Review of minibinder variants against a phytanoyl-CoA dioxygenase family protein

Target sequence: MLTPEQLESFKDNAYLILPGFVEAEQIASWHEQFWAHIDADAQDSTTWPDEYVIGDFSVSPRLGELPEMQVIVDQIGGGSFTGGGGSMLVQWPKSTRANWQMPEAGHIDGYGPGGWSGGFMLGATTYLEPVEEQGGGFVYWPKSHHGVHDFFHEFPDQLAGSFTERDDWEDRKWGMFSDRSPTDPVEFTGQAGDLILWHCFLCHTGSTNVRSRPRQAVFSRWHHADREEMKYDVPEDLWKYWAI

Starting binder, the first template: MEAYKLEILVPKNGNPGEEETVKVTARQKSDKIYTVEKDGEVIGEITLPSAEDSAEDLVEETRDKLQELQLEALQ

Here is the predicted structure of the unmutated complex.
Amino acid sequence: MLTPEQLESFKDNAYLILPGFVEAEQIASWHEQFWAHIDADAQDSTTWPDEYVIGDFSVSPRLGELPEMQVIVDQIGGGSFTGGGGSMLVQWPKSTRANWQMPEAGHIDGYGPGGWSGGFMLGATTYLEPVEEQGGGFVYWPKSHHGVHDFFHEFPDQLAGSFTERDDWEDRKWGMFSDRSPTDPVEFTGQAGDLILWHCFLCHTGSTNVRSRPRQAVFSRWHHADREEMKYDVPEDLWKYWAI
Amino acid sequence: MEAYKLEILVPKNGNPGEEETVKVTARQKSDKIYTVEKDGEVIGEITLPSAEDSAEDLVEETRDKLQELQLEALQ
């Protein structure tokens, strides 16, 4: 269960970091599953595949199936949040000599040519190995959910609309929400098993990996059970459909 | 040049309440440009925001392309 201080922090910032959330034995199991799946030795980069796998591998149990994860999600959603995957997104090391730079543009999930729809509520991300600065970490804009909330109230047609009806949106789809953020972007760095919870309106993106180890992230996402009834509704109270 | 096998959730038959998984390959054509292949056929191209690839950006741009193609098919 999250504490009142943790819940307040999540609502204020659109994210919450939980150090050591996933137990070491579970992390080791997931790590073994992935490297066996790609038939490669994690400690020998000459064995790493030519065609890197993204998104077609889910760890078992999924991150969303962990009892400790379900407790938090049920607390936040009041039992109304469904889903909970365990898909890996792996950011492989780059061989380029380009200097690393902080991403300047972010996005929210589920915003595309048809607008933003679908009752996506909450994401969670954890790492299978330590991720250091410039190591391909998840990058996020603290407090960016307010700007996204304001945008959909200002332009409610974007909940069911098309980018093609708004020329300036098509030209600026990357960065549109992060440009409204009151904060500079931050890297999620940490140890294996550290977890970030993120609100559906938290602006984020991946980053380049200029270190020697792949960034092995496991993602889980939850939607509202009543998504068909609420999918084009961004209420005046951002937290209307939450239990916090 | 890099190649990635992607599994992308998109609305089924254009219905935002129903989702399906689409398996595609994104194959790097140049620094920022990837071809998107489905069942051995090129179905489109995507442009990433940076010459440095990001797994998240690749997935998001591919999803946007797939949704664009679905919307065009419904017109």

All structures and binding outcomes here are computed, not measured.

1. With L6M and E60Y, the binder is predicted to outperform the template, and both mutations carry forward. Glu60, on the binder's helix, sits near the target's Asp109, so replacing it probably relieves charge repulsion. Tyr60 stays against the target's His107, reaches Trp174 and hydrogen-bonds to the Tyr111 backbone. On the binder's first strand, Met6 rests on the target's Ile54 much as leucine does. Neither mutation is tested alone.

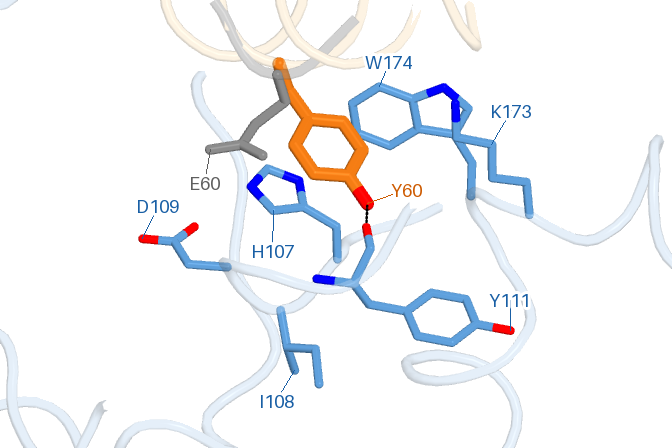
E60Y, with the old side chain gray, the new one orange and target residues blue, including His107, Asp109, Tyr111 and Trp174. Here and below, any dashes link polar atoms that lie close in one sampled model; the discussion ignores those that don't recur across predictions.

2. R27W with A55L greatly weakens predicted affinity, and the template stays. In the template, second-strand Arg27 forms a salt bridge with the target's Glu51, and helical Ala55 fits against the target's Ile54, Leu89 and Gln91. The variant cannot be placed reliably, so a lost charge pair and crowding by leucine are only possible explanations.

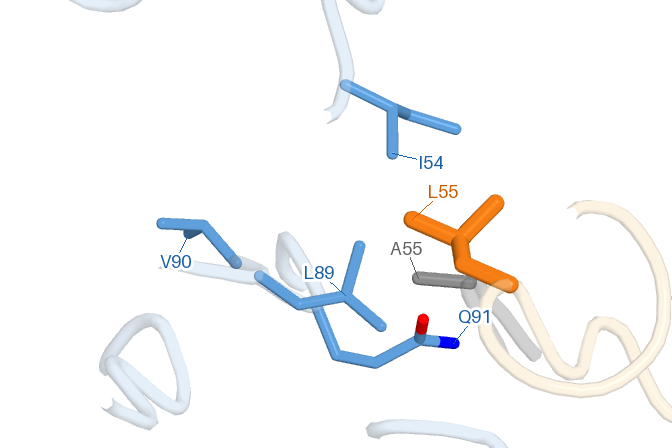
A55L beside the target's Ile54, Leu89, Val90 and Gln91.

3. The E2Y and E56Y variant is modelled to engage the target less strongly than the template, which is kept. First-strand position 2 trades a salt bridge with the target's Lys94 for contact with Tyr52. Helical Glu56 lies against the target's Leu89, Thr205 and Gly206, whereas tyrosine only grazes Asp109 and Arg221, suggesting that the ring fits poorly.

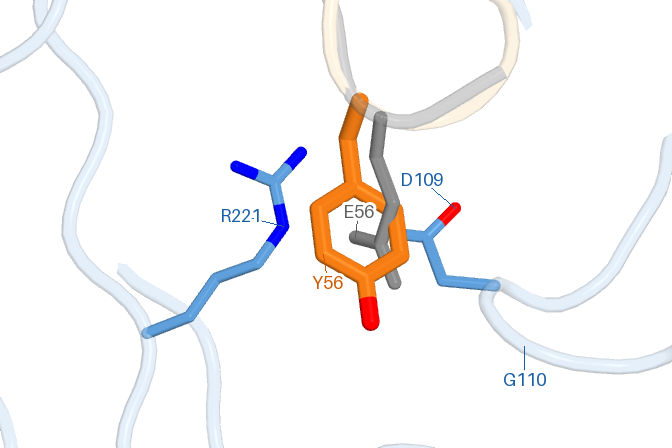
E56Y, with the old binder laid onto the new pose, near the target's Asp109, Gly110 and Arg221.

4. Introducing E52D and D64N gives a better predicted binder, which becomes the template. The shorter loop residue Asp52 keeps contact with the target's Thr208 but leaves Gln101. Helical Asn64 stays on the target's Pro113 but gives up the salt bridge to Lys173. Elsewhere, the binder's first strand gains contact with the target's Val53 and loses it with Tyr52. These mixed changes do not clearly explain the gain.

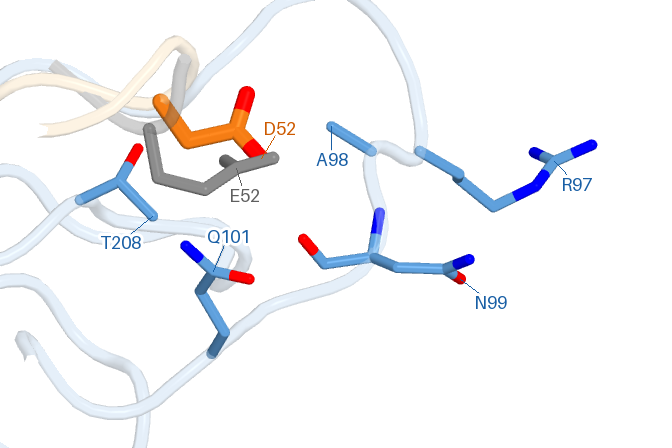
E52D near the target's Asn99, Gln101 and Thr208.

5. Together, K5A, S50N and L71M improve predicted affinity, and all join the template. First-strand Ala5 loses lysine's salt bridge to the target's Glu51 but keeps the backbone pairing with Ile54. Where serine has no steady partner, loop residue Asn50 meets the target's Pro103 and hydrogen-bonds to the backbone of Glu104 and Ala105. Helical Met71 extends contact from the target's Pro113 to Gly114. These additions plausibly outweigh the lost charge pair.

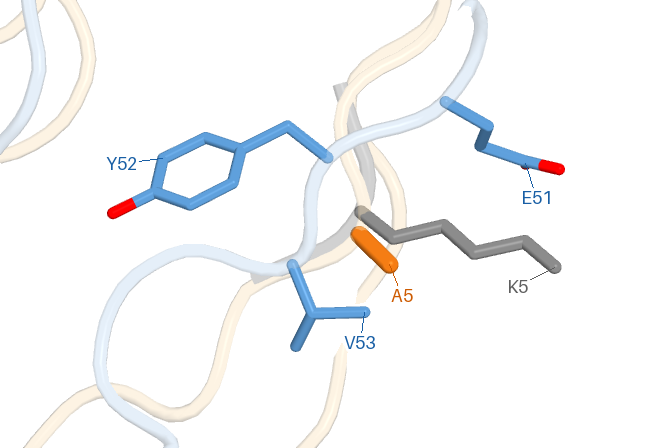
K5A beside the target's Glu51, Tyr52 and Val53.

6. The N50R, D53T and D57L variant is predicted to bind far less strongly than the template and is dropped. Arg50 exchanges hydrogen bonds with the target's Glu104 and Ala105 for ones with Thr205 and Gly206. Loop position 53 loses its salt bridge to the target's Lys94, and helical position 57 its hydrogen bond to the target's Thr205. Any of these changes could contribute.

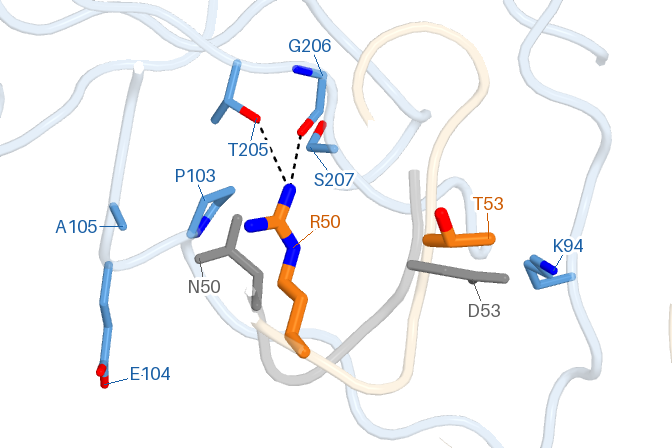
N50R and D53T among target residues including Lys94, Glu104, Ala105 and Thr205.

7. If M6N, P49K and E61Q are made, the template remains by far the better predicted binder. Polar Asn6 loses the hydrophobic contact with the target's Ile54, while loop residue Lys49, like proline, lies against the target's Trp174. Neutral Gln61 on the helix forfeits both a salt bridge to the target's Lys173 and a hydrogen bond to Trp174. Positions 6 and 61 seem the likelier causes.

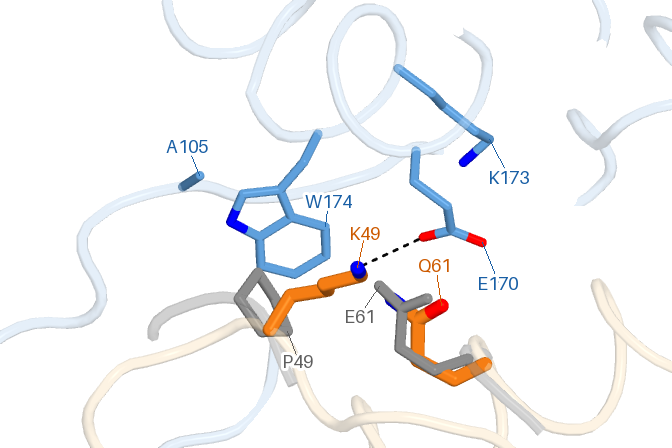
E61Q and P49K near the target's Ala105, Glu170, Lys173 and Trp174.

8. Combining T47Y, D53Y and E68W sharply lowers computed affinity, so the template stands. Its fourth-strand Thr47 brushes the target's Trp174, its Asp53 pairs with the target's Lys94, and its helical Glu68 rests on the target's Pro113. The aromatic replacements add bulk and remove charge, but no dependable pose shows which matters.

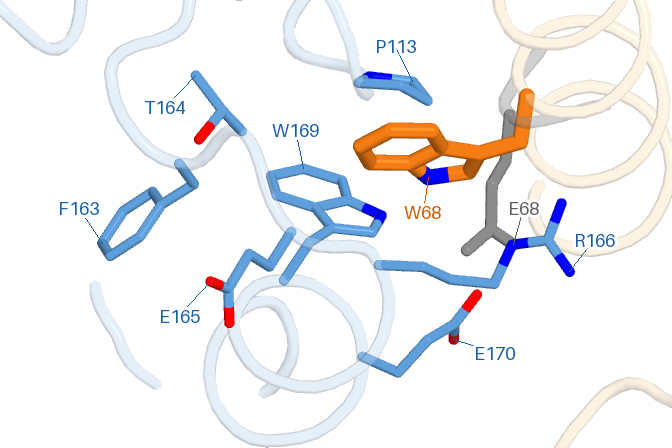
E68W with target residues including Pro113, Arg166 and Trp169.

9. The Y4I and L48R variant is expected to engage the target far more weakly than the template and is set aside. The template's first-strand Tyr4 lies against the target's Ile54, while its loop residue Leu48 has no lasting target contact. Arginine might disturb the binder's own packing, but the variant's placement is too uncertain to establish a cause.

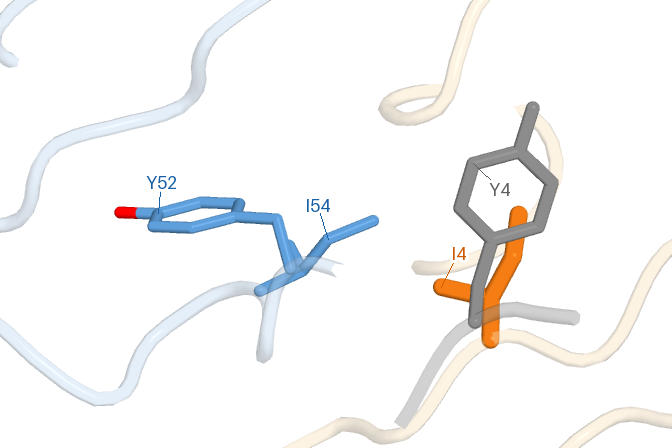
Y4I beside the target's Tyr52 and Ile54.

10. With D31E and D53K, predicted binding falls below the template's, and neither is kept. Loop position 31 has no steady target contact in either form, which points toward position 53. There, lysine replaces the acidic partner of the target's Lys94 with a like charge and only skims the target's Gln91 and Thr208.

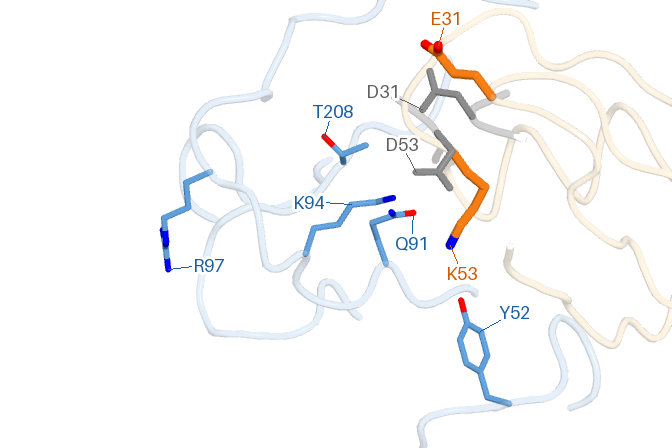
D53K and D31E, with target residues including Gln91, Lys94 and Thr208.

11. D53A with S54D weakens predicted affinity, leaving the template in place. Ala53 makes a backbone hydrogen bond to the target's Gln91 but cannot form the salt bridge with Lys94. Its loop neighbour Asp54 keeps serine's contact with the target's Gly206 and loses Ser207. The backbone bond apparently does not make up for these losses.

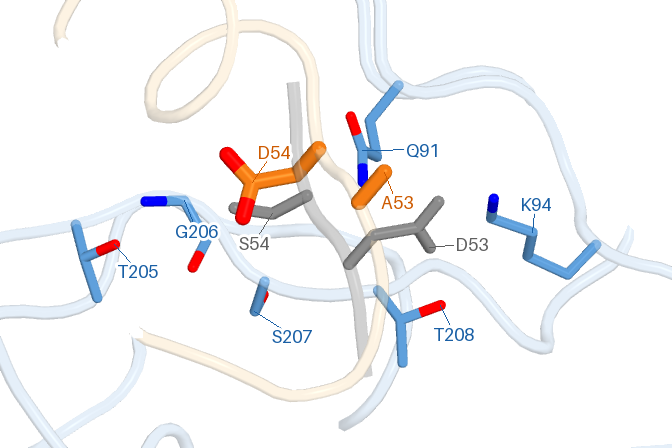
S54D and D53A near the target's Gln91, Lys94, Gly206 and Ser207.

12. The Y60F and N64E variant is modelled to bind far less strongly, so the template is retained. Phe60 touches the target's His107 and Trp174 but lacks the hydroxyl that bonds to the Tyr111 backbone. Glu64 adds a negative charge and has only glancing contact with the target's loop from Tyr111 to Pro113. The two effects cannot be separated.

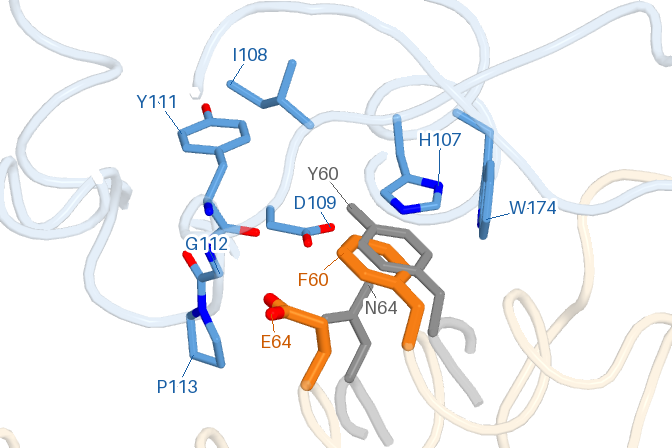
Y60F and N64E beside target residues including His107, Tyr111, Pro113 and Trp174.

13. If D53E and D57L go in, the template is still much the better predicted binder. Glu53 keeps its charge yet loses the target's Lys94, suggesting that side-chain length matters too. Leu57 trades the hydrogen bond with the target's Thr205 for packing against Trp174. The binder's Asn50 also loses its hold on the target's Pro103, Glu104 and Ala105.

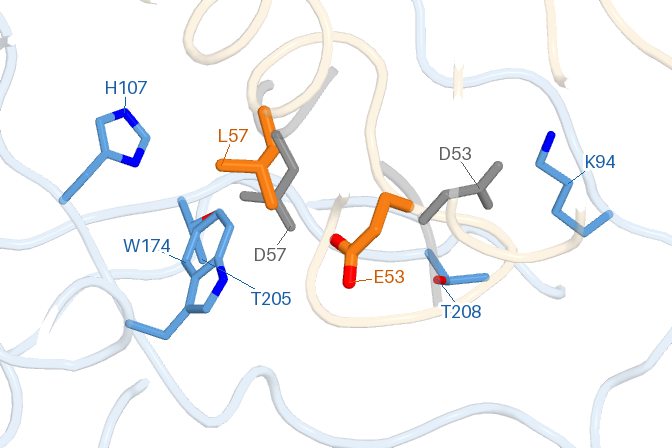
D57L and D53E near the target's Lys94, Trp174 and Thr205.

14. M6L, L48V and A51P together greatly reduce predicted affinity and are not adopted. Leu6 still meets the target's Ile54, Val48 has no steady target contact, and loop residue Pro51 makes fuller contact than alanine with the target's Gln101. The binder's Tyr4 leaves the target's Ile54. These modest shifts do not explain so large a drop, though proline may strain the loop.

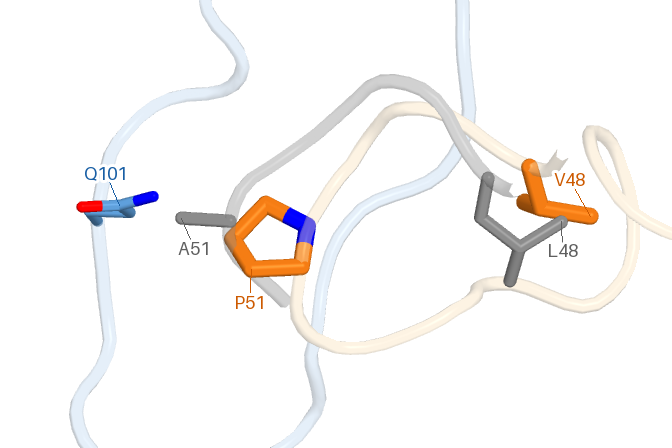
A51P and L48V, with the target's Gln101.

15. The Y60T and Q67V variant is predicted to engage the target about as strongly as the template, which stays. Thr60 loses the bond to the target's Tyr111 but both touches and hydrogen-bonds to His107. Helical Val67, like glutamine, rests on the target's Pro113. A hydrogen-bonding hydroxyl may therefore matter more than a ring at position 60.

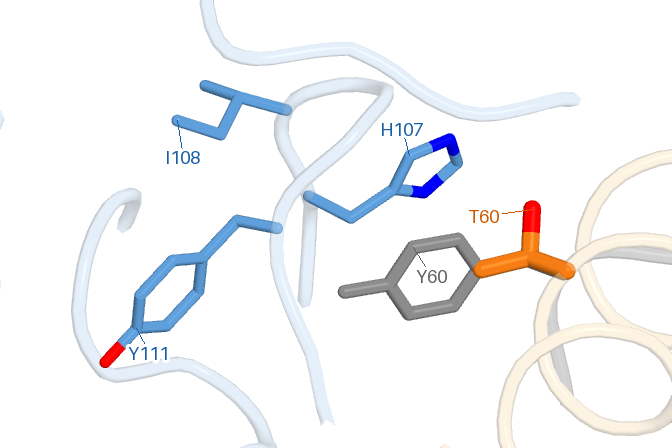
Y60T beside the target's His107, Ile108 and Tyr111.

The best design overall is variant 5, which carries K5A, L6M, S50N, E52D, E60Y, D64N and L71M. It is predicted to bind far better than the start, with a confidently modelled interface.

Final sequence: MEAYAMEILVPKNGNPGEEETVKVTARQKSDKIYTVEKDGEVIGEITLPNADDSAEDLVYETRNKLQELQMEALQ

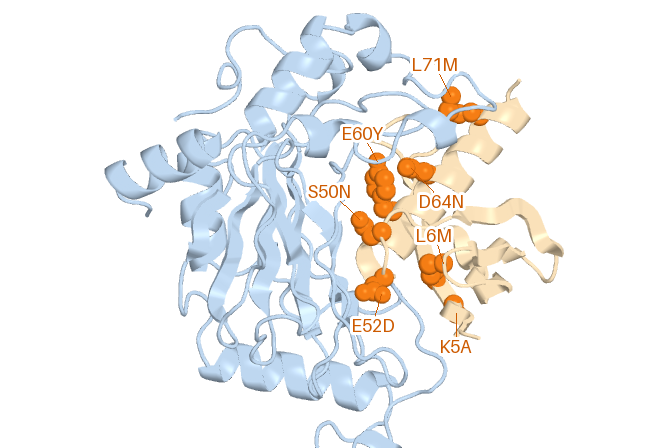
The final complex, with the target pale blue, the binder pale orange and the side chains that differ from the start as orange spheres.

The predictions favor a binder that meets this target with a strand, a loop and a helix, although grouped mutations make each positional preference an inference. On the strand, they favor backbone pairing from positions 5 and 7 to the target's Ile54, with Tyr4 and Met6 supplying nonpolar contact. Alanine suffices at position 5.

In the binder's loop, they favor an amide at 50 to bond to the target's backbone, and aspartate at 53 to pair with the target's Lys94. Every variant that replaces Asp53 fares worse, even with glutamate.

On the binder's helix, they favor a small Ala55, Glu56 beside the target's Leu89 and Arg215, Asp57 bonding to the target's Thr205, and Glu61 engaging the target's Lys173 and Trp174. Position 60 appears to suit a neutral side chain with a hydroxyl, while uncharged Asn64 and Met71 cover the target's Pro113.

The predictions argue against bulky replacements at binder positions 55 and 56, leucine at 57, acids at 60 and 64, a short polar residue at 6, and loss of the negative charge at 53 or 61.